The target was a TrmB family transcriptional regulator from Halobacteria.

Target sequence: MSQQLLTRAANETKPEIPTELDSTSSKLVYLYLRASGSCTIDELQASLDMQKISLYPLLKSLSKKGLVEGEGETYHLAS

Starting nanobody, numbered sequentially along the chain: EVQLVESGGGLVQPGGSLTLSCAASGFTGPIVLSAWYRQAPGKKRELVAGVFKTGILFYMDSVKGRFTISRDNAKNSVYLQMNSLRAEDTAVYYCAAASRGGGLIEYWGQGTLVTVSS

Structure prediction before any mutation:
């Protein structure tokens, strides 16, 4: 049961890249979260080769657009 | 100079298969994402599948189970195996790469036409 739910959760992110995302960095972050589920800023930095100074404002922008949510030290796509 | 060169497009009957290839050259930094997009006549370009440098894969829902993306780092190439092709898969397929975070660079190939027709 838990394996099925985890698999379904990983595949439930529905839309492709939202059209309001216009930068490659914002598209990469969104897509990575869609593909991986959730991750920390350290994981995003390592996986996407982006500095935290670039990631924090980008994540804030995505959150302001209602596309990403932060919970503790992790980020995930908003439902 | 950065180049992405697609090949493998062509005419195929419904239910058939094709393998698309994308050869990359000229990149000075790591490629963090390799992806395939497609654009059907009169439609917007849409993301089909991709692979991150970490190995994480993704597919659009309509191609899951039919298409497989893979990467050969030794040949600096990315492949899209397309099986069980349908008429709605007819499009120009583009290889795309994002090579570096923070410095927003997105590279595109010239495209390769796939026509699925009886």
């Amino acid at each position: 049961m838990s394996q099925q739910l985890l698999t379904r959760a990983a595949n439930e992110t529905k839309p492709e890249i939202p059209t309001e995302l216009d930068s490659t960095s914002s598209k990469l972050v969104y897509l990575y979260l869609r593909a991986s589920g959730s991750c920390t800023i350290d994981e995003l930095q390592a996986s996407l080769d982006m500095q935290k100074i670039s990631l924090y404002p980008l994540l804030k922008s995505l959150s302001k657009k209602g596309l990403v949510e932060g919970e503790g030290e992790t980020y995930h796509l908003a439902s | 100079e950065v180049q992405l060169v697609e090949s493998g497009g062509g005419l195929v009957q419904p239910g058939g298969s094709l393998t698309l290839s994308c050869a990359a050259s000229g990149f000075t930094g790591p490629i963090v994402l390799s992806a395939w997009y497609r654009q059907a006549p009169g439609k917007k370009r849409e993301l089909v599948a991709g692979v991150f440098k970490t190995g994480i894969l993704f597919y659009m829902d309509s191609v899951k189970g039919r298409f497989t993306i893979s990467r050969d780092n030794a040949k600096n190439s990315v492949y899209l195996q397309m099986n069980s092709l349908r008429a709605e898969d007819t499009a120009v397929y583009y290889c795309a790469a994002a090579s570096r975070g923070g410095g927003l660079i997105e590279y595109w190939g010239q495209g390769t036409l796939v026509t699925v027709s009886s």

All structures and effects on binding described here came from computation, and none was measured.

The first variant, V32A in CDR1, ranked far worse than the starting design, which served as the initial reference. The valine had rested against target L28 and L48, and with alanine the nanobody could not be placed reliably. Alanine was probably too short to fill the space beside those leucines.

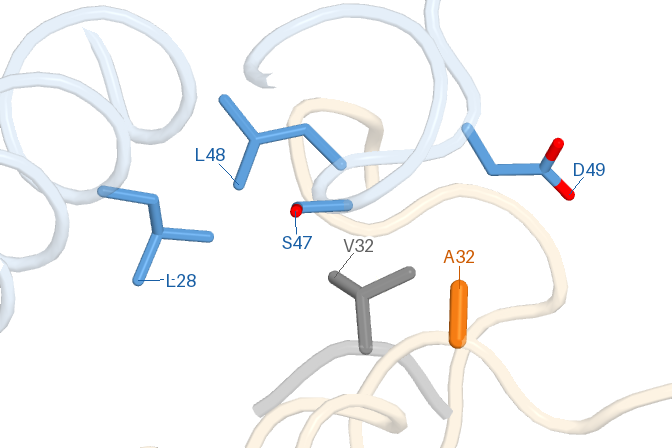
V32A is shown with the old side chain in gray, the new one in orange, and target L28, S47, L48 and D49 in blue. Throughout, dashed lines are the polar contacts of just the one model drawn; the text follows the consensus of the predictions, so the two can differ.

Making F52Y and F58Y together in CDR2 gave a large predicted loss. Binder F52 had lain against target L31, Y32 and L48, and binder F58 against target L31 and A35. The variant had no convincing binding mode. Burying a hydroxyl on this largely nonpolar surface may have been costly, though either tyrosine could have been responsible.

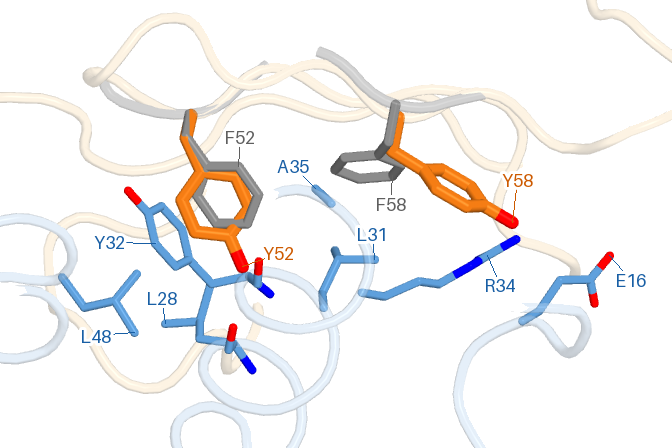
F52Y and F58Y are overlaid on the reference pose, with target E16, L28, L31, Y32, R34, A35 and L48.

Y59R, also in CDR2, left the ranking about where it was and was not kept. The tyrosine had only grazed target R34, and the arginine found no lasting partner, although the pose shifted. This position seemed to contribute little.

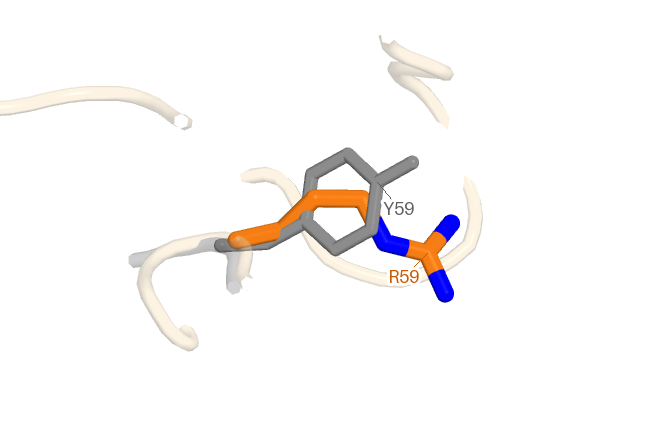
Y59R is shown with the old binder overlaid on the new pose and no target residue near enough to draw.

The CDR1 substitution L33Y was predicted to improve binding and became the reference. Leucine had touched target L28, whereas tyrosine reached both L28 and L31, plausibly covering more of the hydrophobic helix face. The nanobody also shifted, so that its L104 met target M50 and its E106 formed a salt bridge with target K27, while its F58 left target A35.

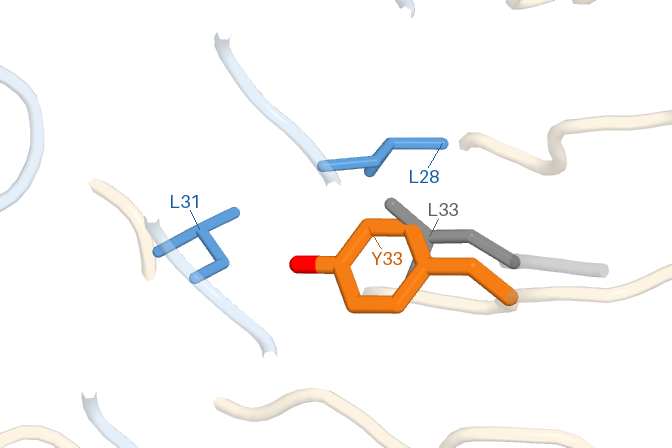
L33Y is shown beside target L28 and L31.

With A98L in CDR3, the design ranked far worse. Alanine had sat just within reach of target T24 and L28. Leucine did pack against L28, but the pose moved, separating binder L104 from target M50 and binder E106 from target T24 and K27. The extra bulk apparently made a local contact at the expense of the rest of the loop.

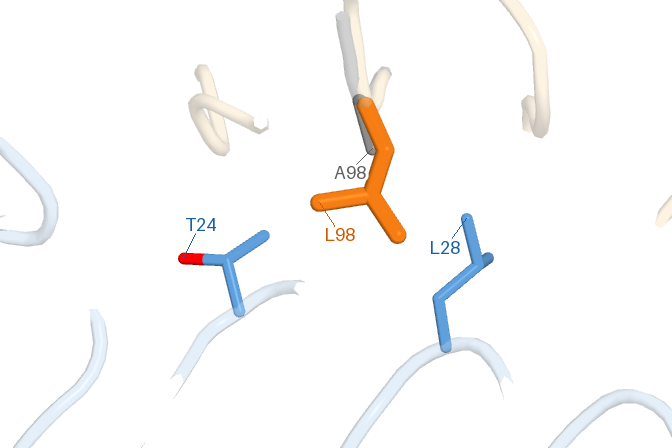
A98L is shown near target T24 and L28, with the old binder overlaid on the new pose.

Pairing K53Q in CDR2 with L104H in CDR3 was predicted to impair binding severely. The lysine had hydrogen-bonded to the backbone of target A46 and leaned on S47, while the leucine had covered target S25, L28 and M50. No dependable complex emerged. Loss of the long cationic side chain, a polar ring on a greasy patch, or both could explain that.

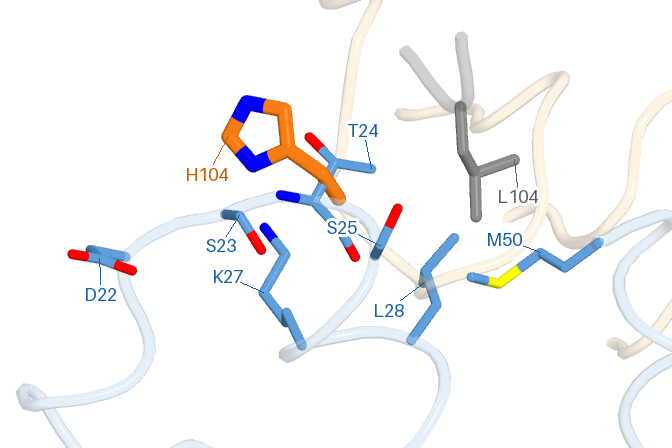
L104H is overlaid on the reference pose, with target D22, S23, T24, S25, K27, L28 and M50.

The next variant combined F52M and K53Y in CDR2 and ranked far worse. In the reference, these neighbours had engaged target L31, Y32 and the stretch from A46 to L48. With a flexible chain replacing the ring and a bulky ring replacing the lysine, the nanobody's placement became uncertain, and the two effects could not be separated.

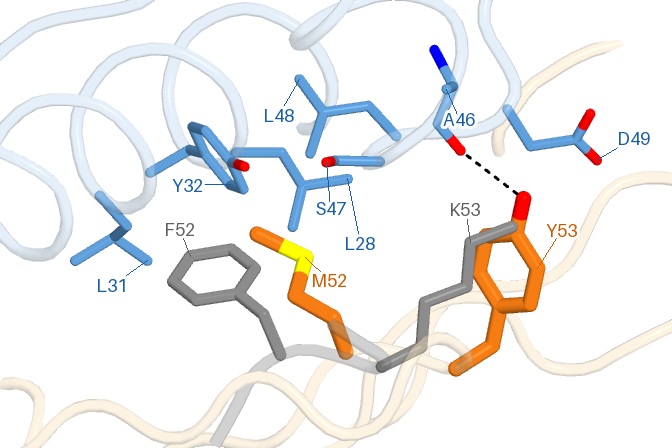
F52M and K53Y are shown with target L28, L31, Y32, A46, S47, L48 and D49.

I56Q in CDR2 made no appreciable difference, so the reference stood. Isoleucine had contacted target Y32, A35 and S36. Glutamine stayed against Y32 and hydrogen-bonded to S36, suggesting that a polar interaction could make up for some lost packing here.

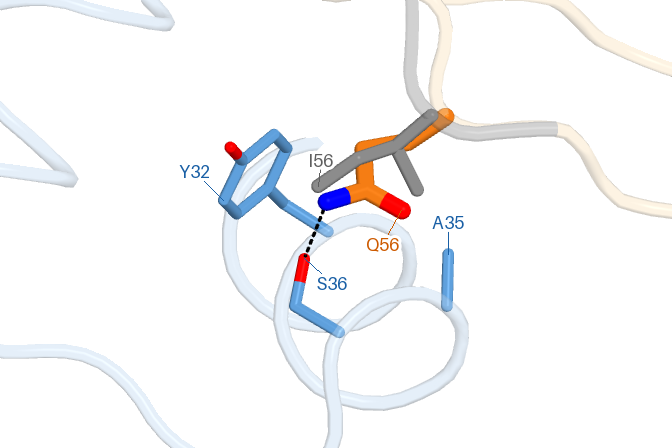
I56Q is shown next to target Y32, A35 and S36.

Y33I in CDR1 brought a large predicted loss. Tyrosine had spanned target L28 and L31, and isoleucine left the complex without a well-defined arrangement. Since leucine had supported an interface in the starting design, shape probably mattered as well as size: isoleucine branches close to the backbone and may have fitted poorly.

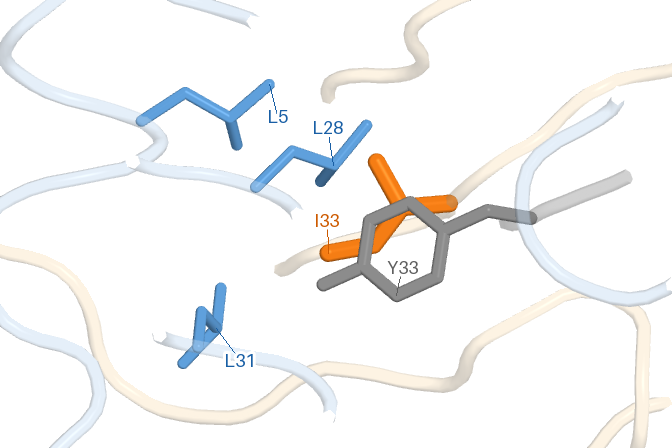
Y33I is shown with target L5, L28 and L31.

A variant carrying G29F in CDR1 and T54S in CDR2 ranked better, and both substitutions joined the reference. Binder position 29 had no persistent target contact before or after. Threonine had hydrogen-bonded to target Y32 and packed against Y32 and S47, which serine only brushed.

The new contacts lay elsewhere. Target D49 lost binder R100 but gained packing from binder V32 and a salt bridge from binder K53, and binder L104 made a backbone hydrogen bond to target S25. The loops may have settled more favorably, but neither substitution could be credited alone.

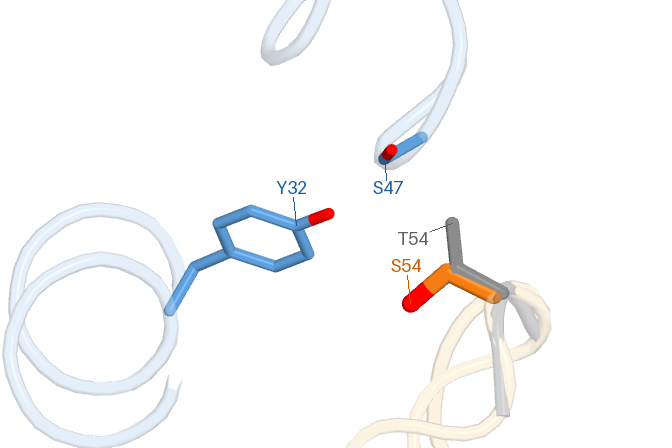
T54S is shown beside target Y32 and S47.

E106L in CDR3 was roughly neutral and was not carried forward. In this reference the glutamate had packed against target T24, which leucine scarcely reached. As the pose shifted, binder S54 settled on target Y32, and binder R100 replaced K53 as the salt-bridge partner of target D49. These exchanges may have balanced out.

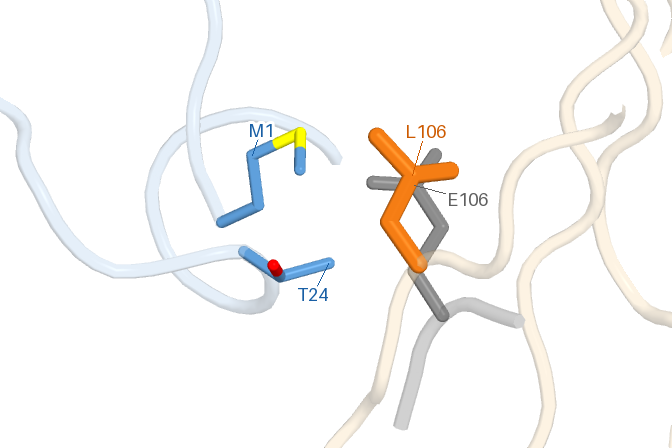
E106L is shown with target M1 and T24.

Together, I56A and F58L in CDR2 produced a predicted gain and gave the next reference. Alanine surrendered most of isoleucine's contact with target Y32, A35 and S36. At binder position 58, phenylalanine had touched target E16 and L31, whereas leucine lay along the helix at L31, R34 and A35.

Binder F52 now reached target A35, binder S54 packed against target Y32, and framework K44 formed a salt bridge with target E16, although binder Y33 lost target L31. The smaller side chains perhaps let CDR2 sit closer to the helix, but their individual contributions were unresolved.

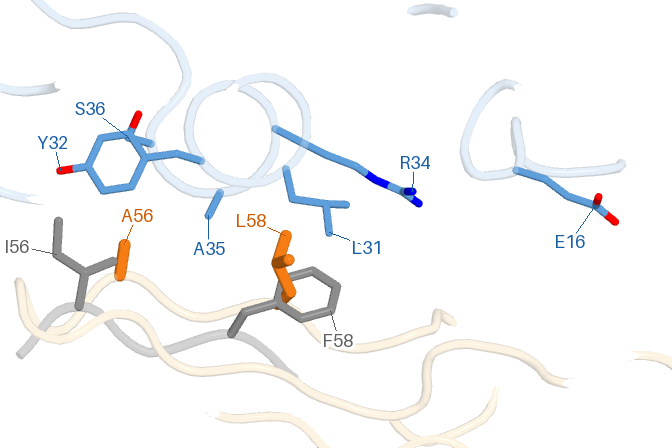
F58L and I56A are shown among target E16, L31, Y32, R34, A35 and S36.

L57I in CDR2, combined with L104I in CDR3, ranked worse. Either side chain at binder position 57 merely skimmed target A35. At position 104, isoleucine kept target T24, L28 and M50 but lost L48 and S25, including the backbone hydrogen bond. The salt bridge to target E16 and some CDR2 packing also disappeared, while binder Y33 and R100 gained contacts. The pattern pointed toward a poorer fit at 104 without isolating it.

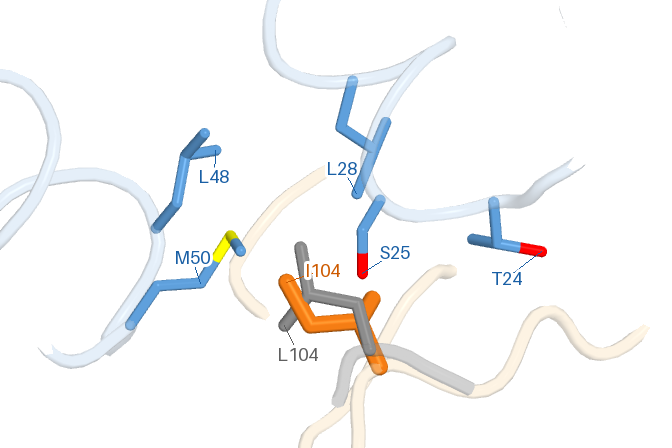
L104I is shown with target T24, S25, L28, L48 and M50.

Y33P in CDR1 with L104Y in CDR3 was predicted to impair binding greatly. Both original residues had contacted target L28, and the leucine had also fitted among target T24, S25, L48 and M50. The variant adopted no trustworthy pose. Proline removed a ring and constrained the backbone, while tyrosine may have been too large for the leucine's site.

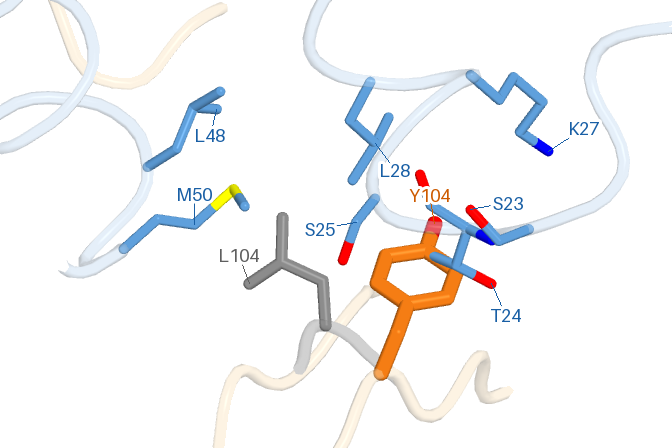
L104Y is overlaid on the reference pose, with target S23, T24, S25, K27, L28, L48 and M50.

Y33I was then tried on the current reference, where it ranked far worse. Tyrosine had packed against target L28, but isoleucine made only glancing contact. Framework Y37 lost its hydrogen bond to target K27, and binder L104 lost its backbone hydrogen bond to target S25. Target E16 lost its salt bridge with binder K44 and lay near the like-charged binder D61. New packing by binder M60 and R100 evidently did not compensate.

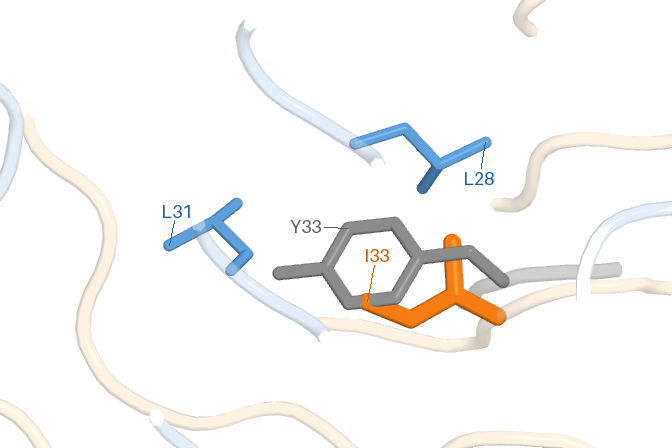
Y33I is shown beside target L28 and L31.

Combining Y33F in CDR1 with I105L in CDR3 led to a large predicted loss. Phenylalanine covered target L31 as well as L28, while binder position 105 lost a faint contact with target T24. Binder A98 and R100 gained packing, but framework Y37, K44 and L47 lost their interactions with target K27, E16 and L31, respectively. The local contacts did not explain so large a drop. The tyrosine hydroxyl might have mattered, but so might I105L.

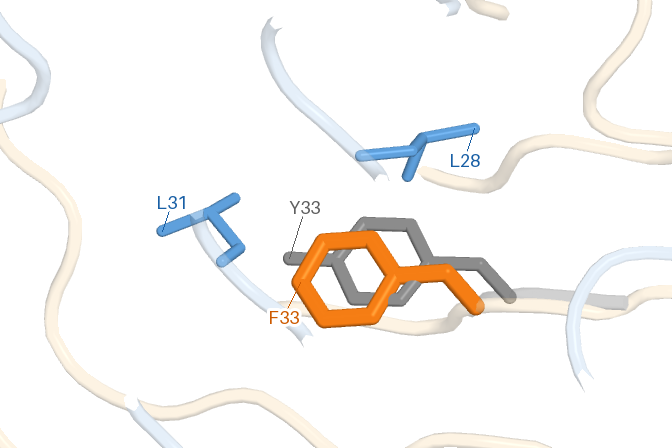
Y33F is shown against target L28 and L31.

L58N in CDR2 and E106S in CDR3 together ranked about level with the reference, which was retained. Asparagine gave up target R34 and A35 but stayed on L31 and hydrogen-bonded to its backbone. Serine exchanged the salt bridge to target K27 for a hydrogen bond to target T24. Contacts elsewhere were both gained and lost, and the new hydrogen bonds plausibly helped offset the losses.

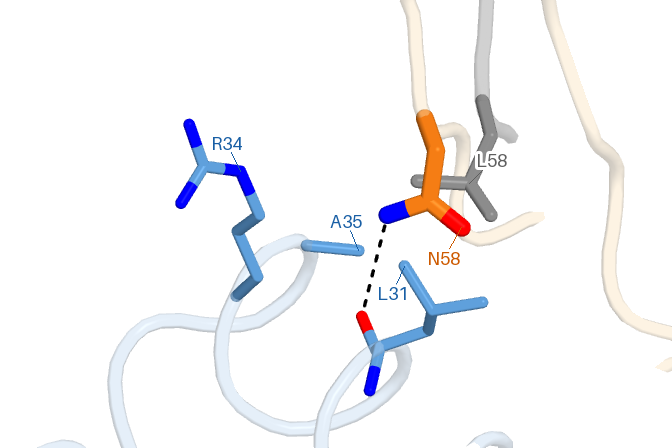
L58N is shown with target L31, R34 and A35.

On its own, F52M in CDR2 ranked far worse. Phenylalanine had sat among target L31, Y32, A35 and L48, and methionine yielded no reliable binding mode. Hydrophobicity alone thus seemed insufficient, with the site probably favoring a flat, rigid ring. This substitution could also have accounted for the earlier loss alongside K53Y.

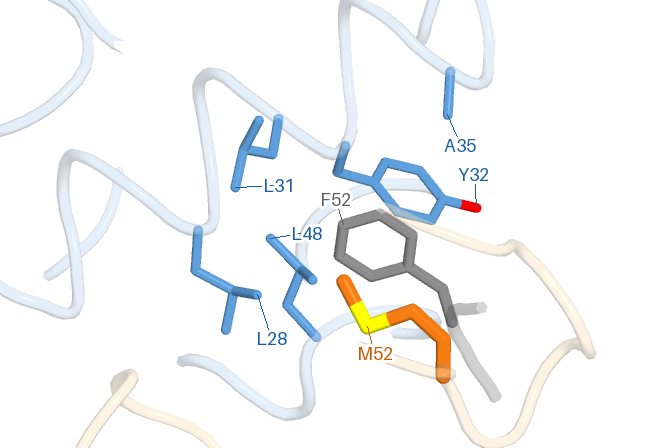
F52M is shown among target L28, L31, Y32, A35 and L48.

The best design overall was the reference established by I56A and F58L, which also carried G29F, L33Y and T54S. It ranked far better than the start and had a confidently predicted interface.

Final sequence: EVQLVESGGGLVQPGGSLTLSCAASGFTFPIVYSAWYRQAPGKKRELVAGVFKSGALLYMDSVKGRFTISRDNAKNSVYLQMNSLRAEDTAVYYCAAASRGGGLIEYWGQGTLVTVSS

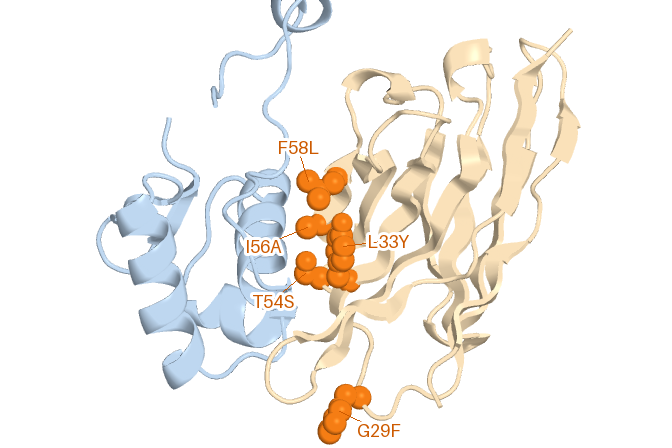
The whole final complex is shown with the target in pale blue, the binder in pale orange, and side chains that differ from the start as orange spheres.

The predictions favored a binder that closely covered the target's hydrophobic helical surface at L28, L31, Y32, A35 and L48, along with nearby M50. On the nanobody, that meant valine rather than alanine at 32, tyrosine at 33 and phenylalanine at 52. Leucine appeared preferable at 104, although its replacements were tested only in pairs. Around this core, binder K53 engaged target A46 and D49, while framework Y37 and K44 met target K27 and E16.

There was more latitude at binder positions 56, 58, 59 and 106, where some quite different side chains were tolerated. Smaller residues at 54, 56 and 58 were favored in the combinations tried. The predictions argued against leucine's bulk at 98, isoleucine at 33 and methionine at 52, and more tentatively against polar rings or isoleucine at 104. At the center of this interface, they favored side chains of a particular shape over ones that were merely hydrophobic.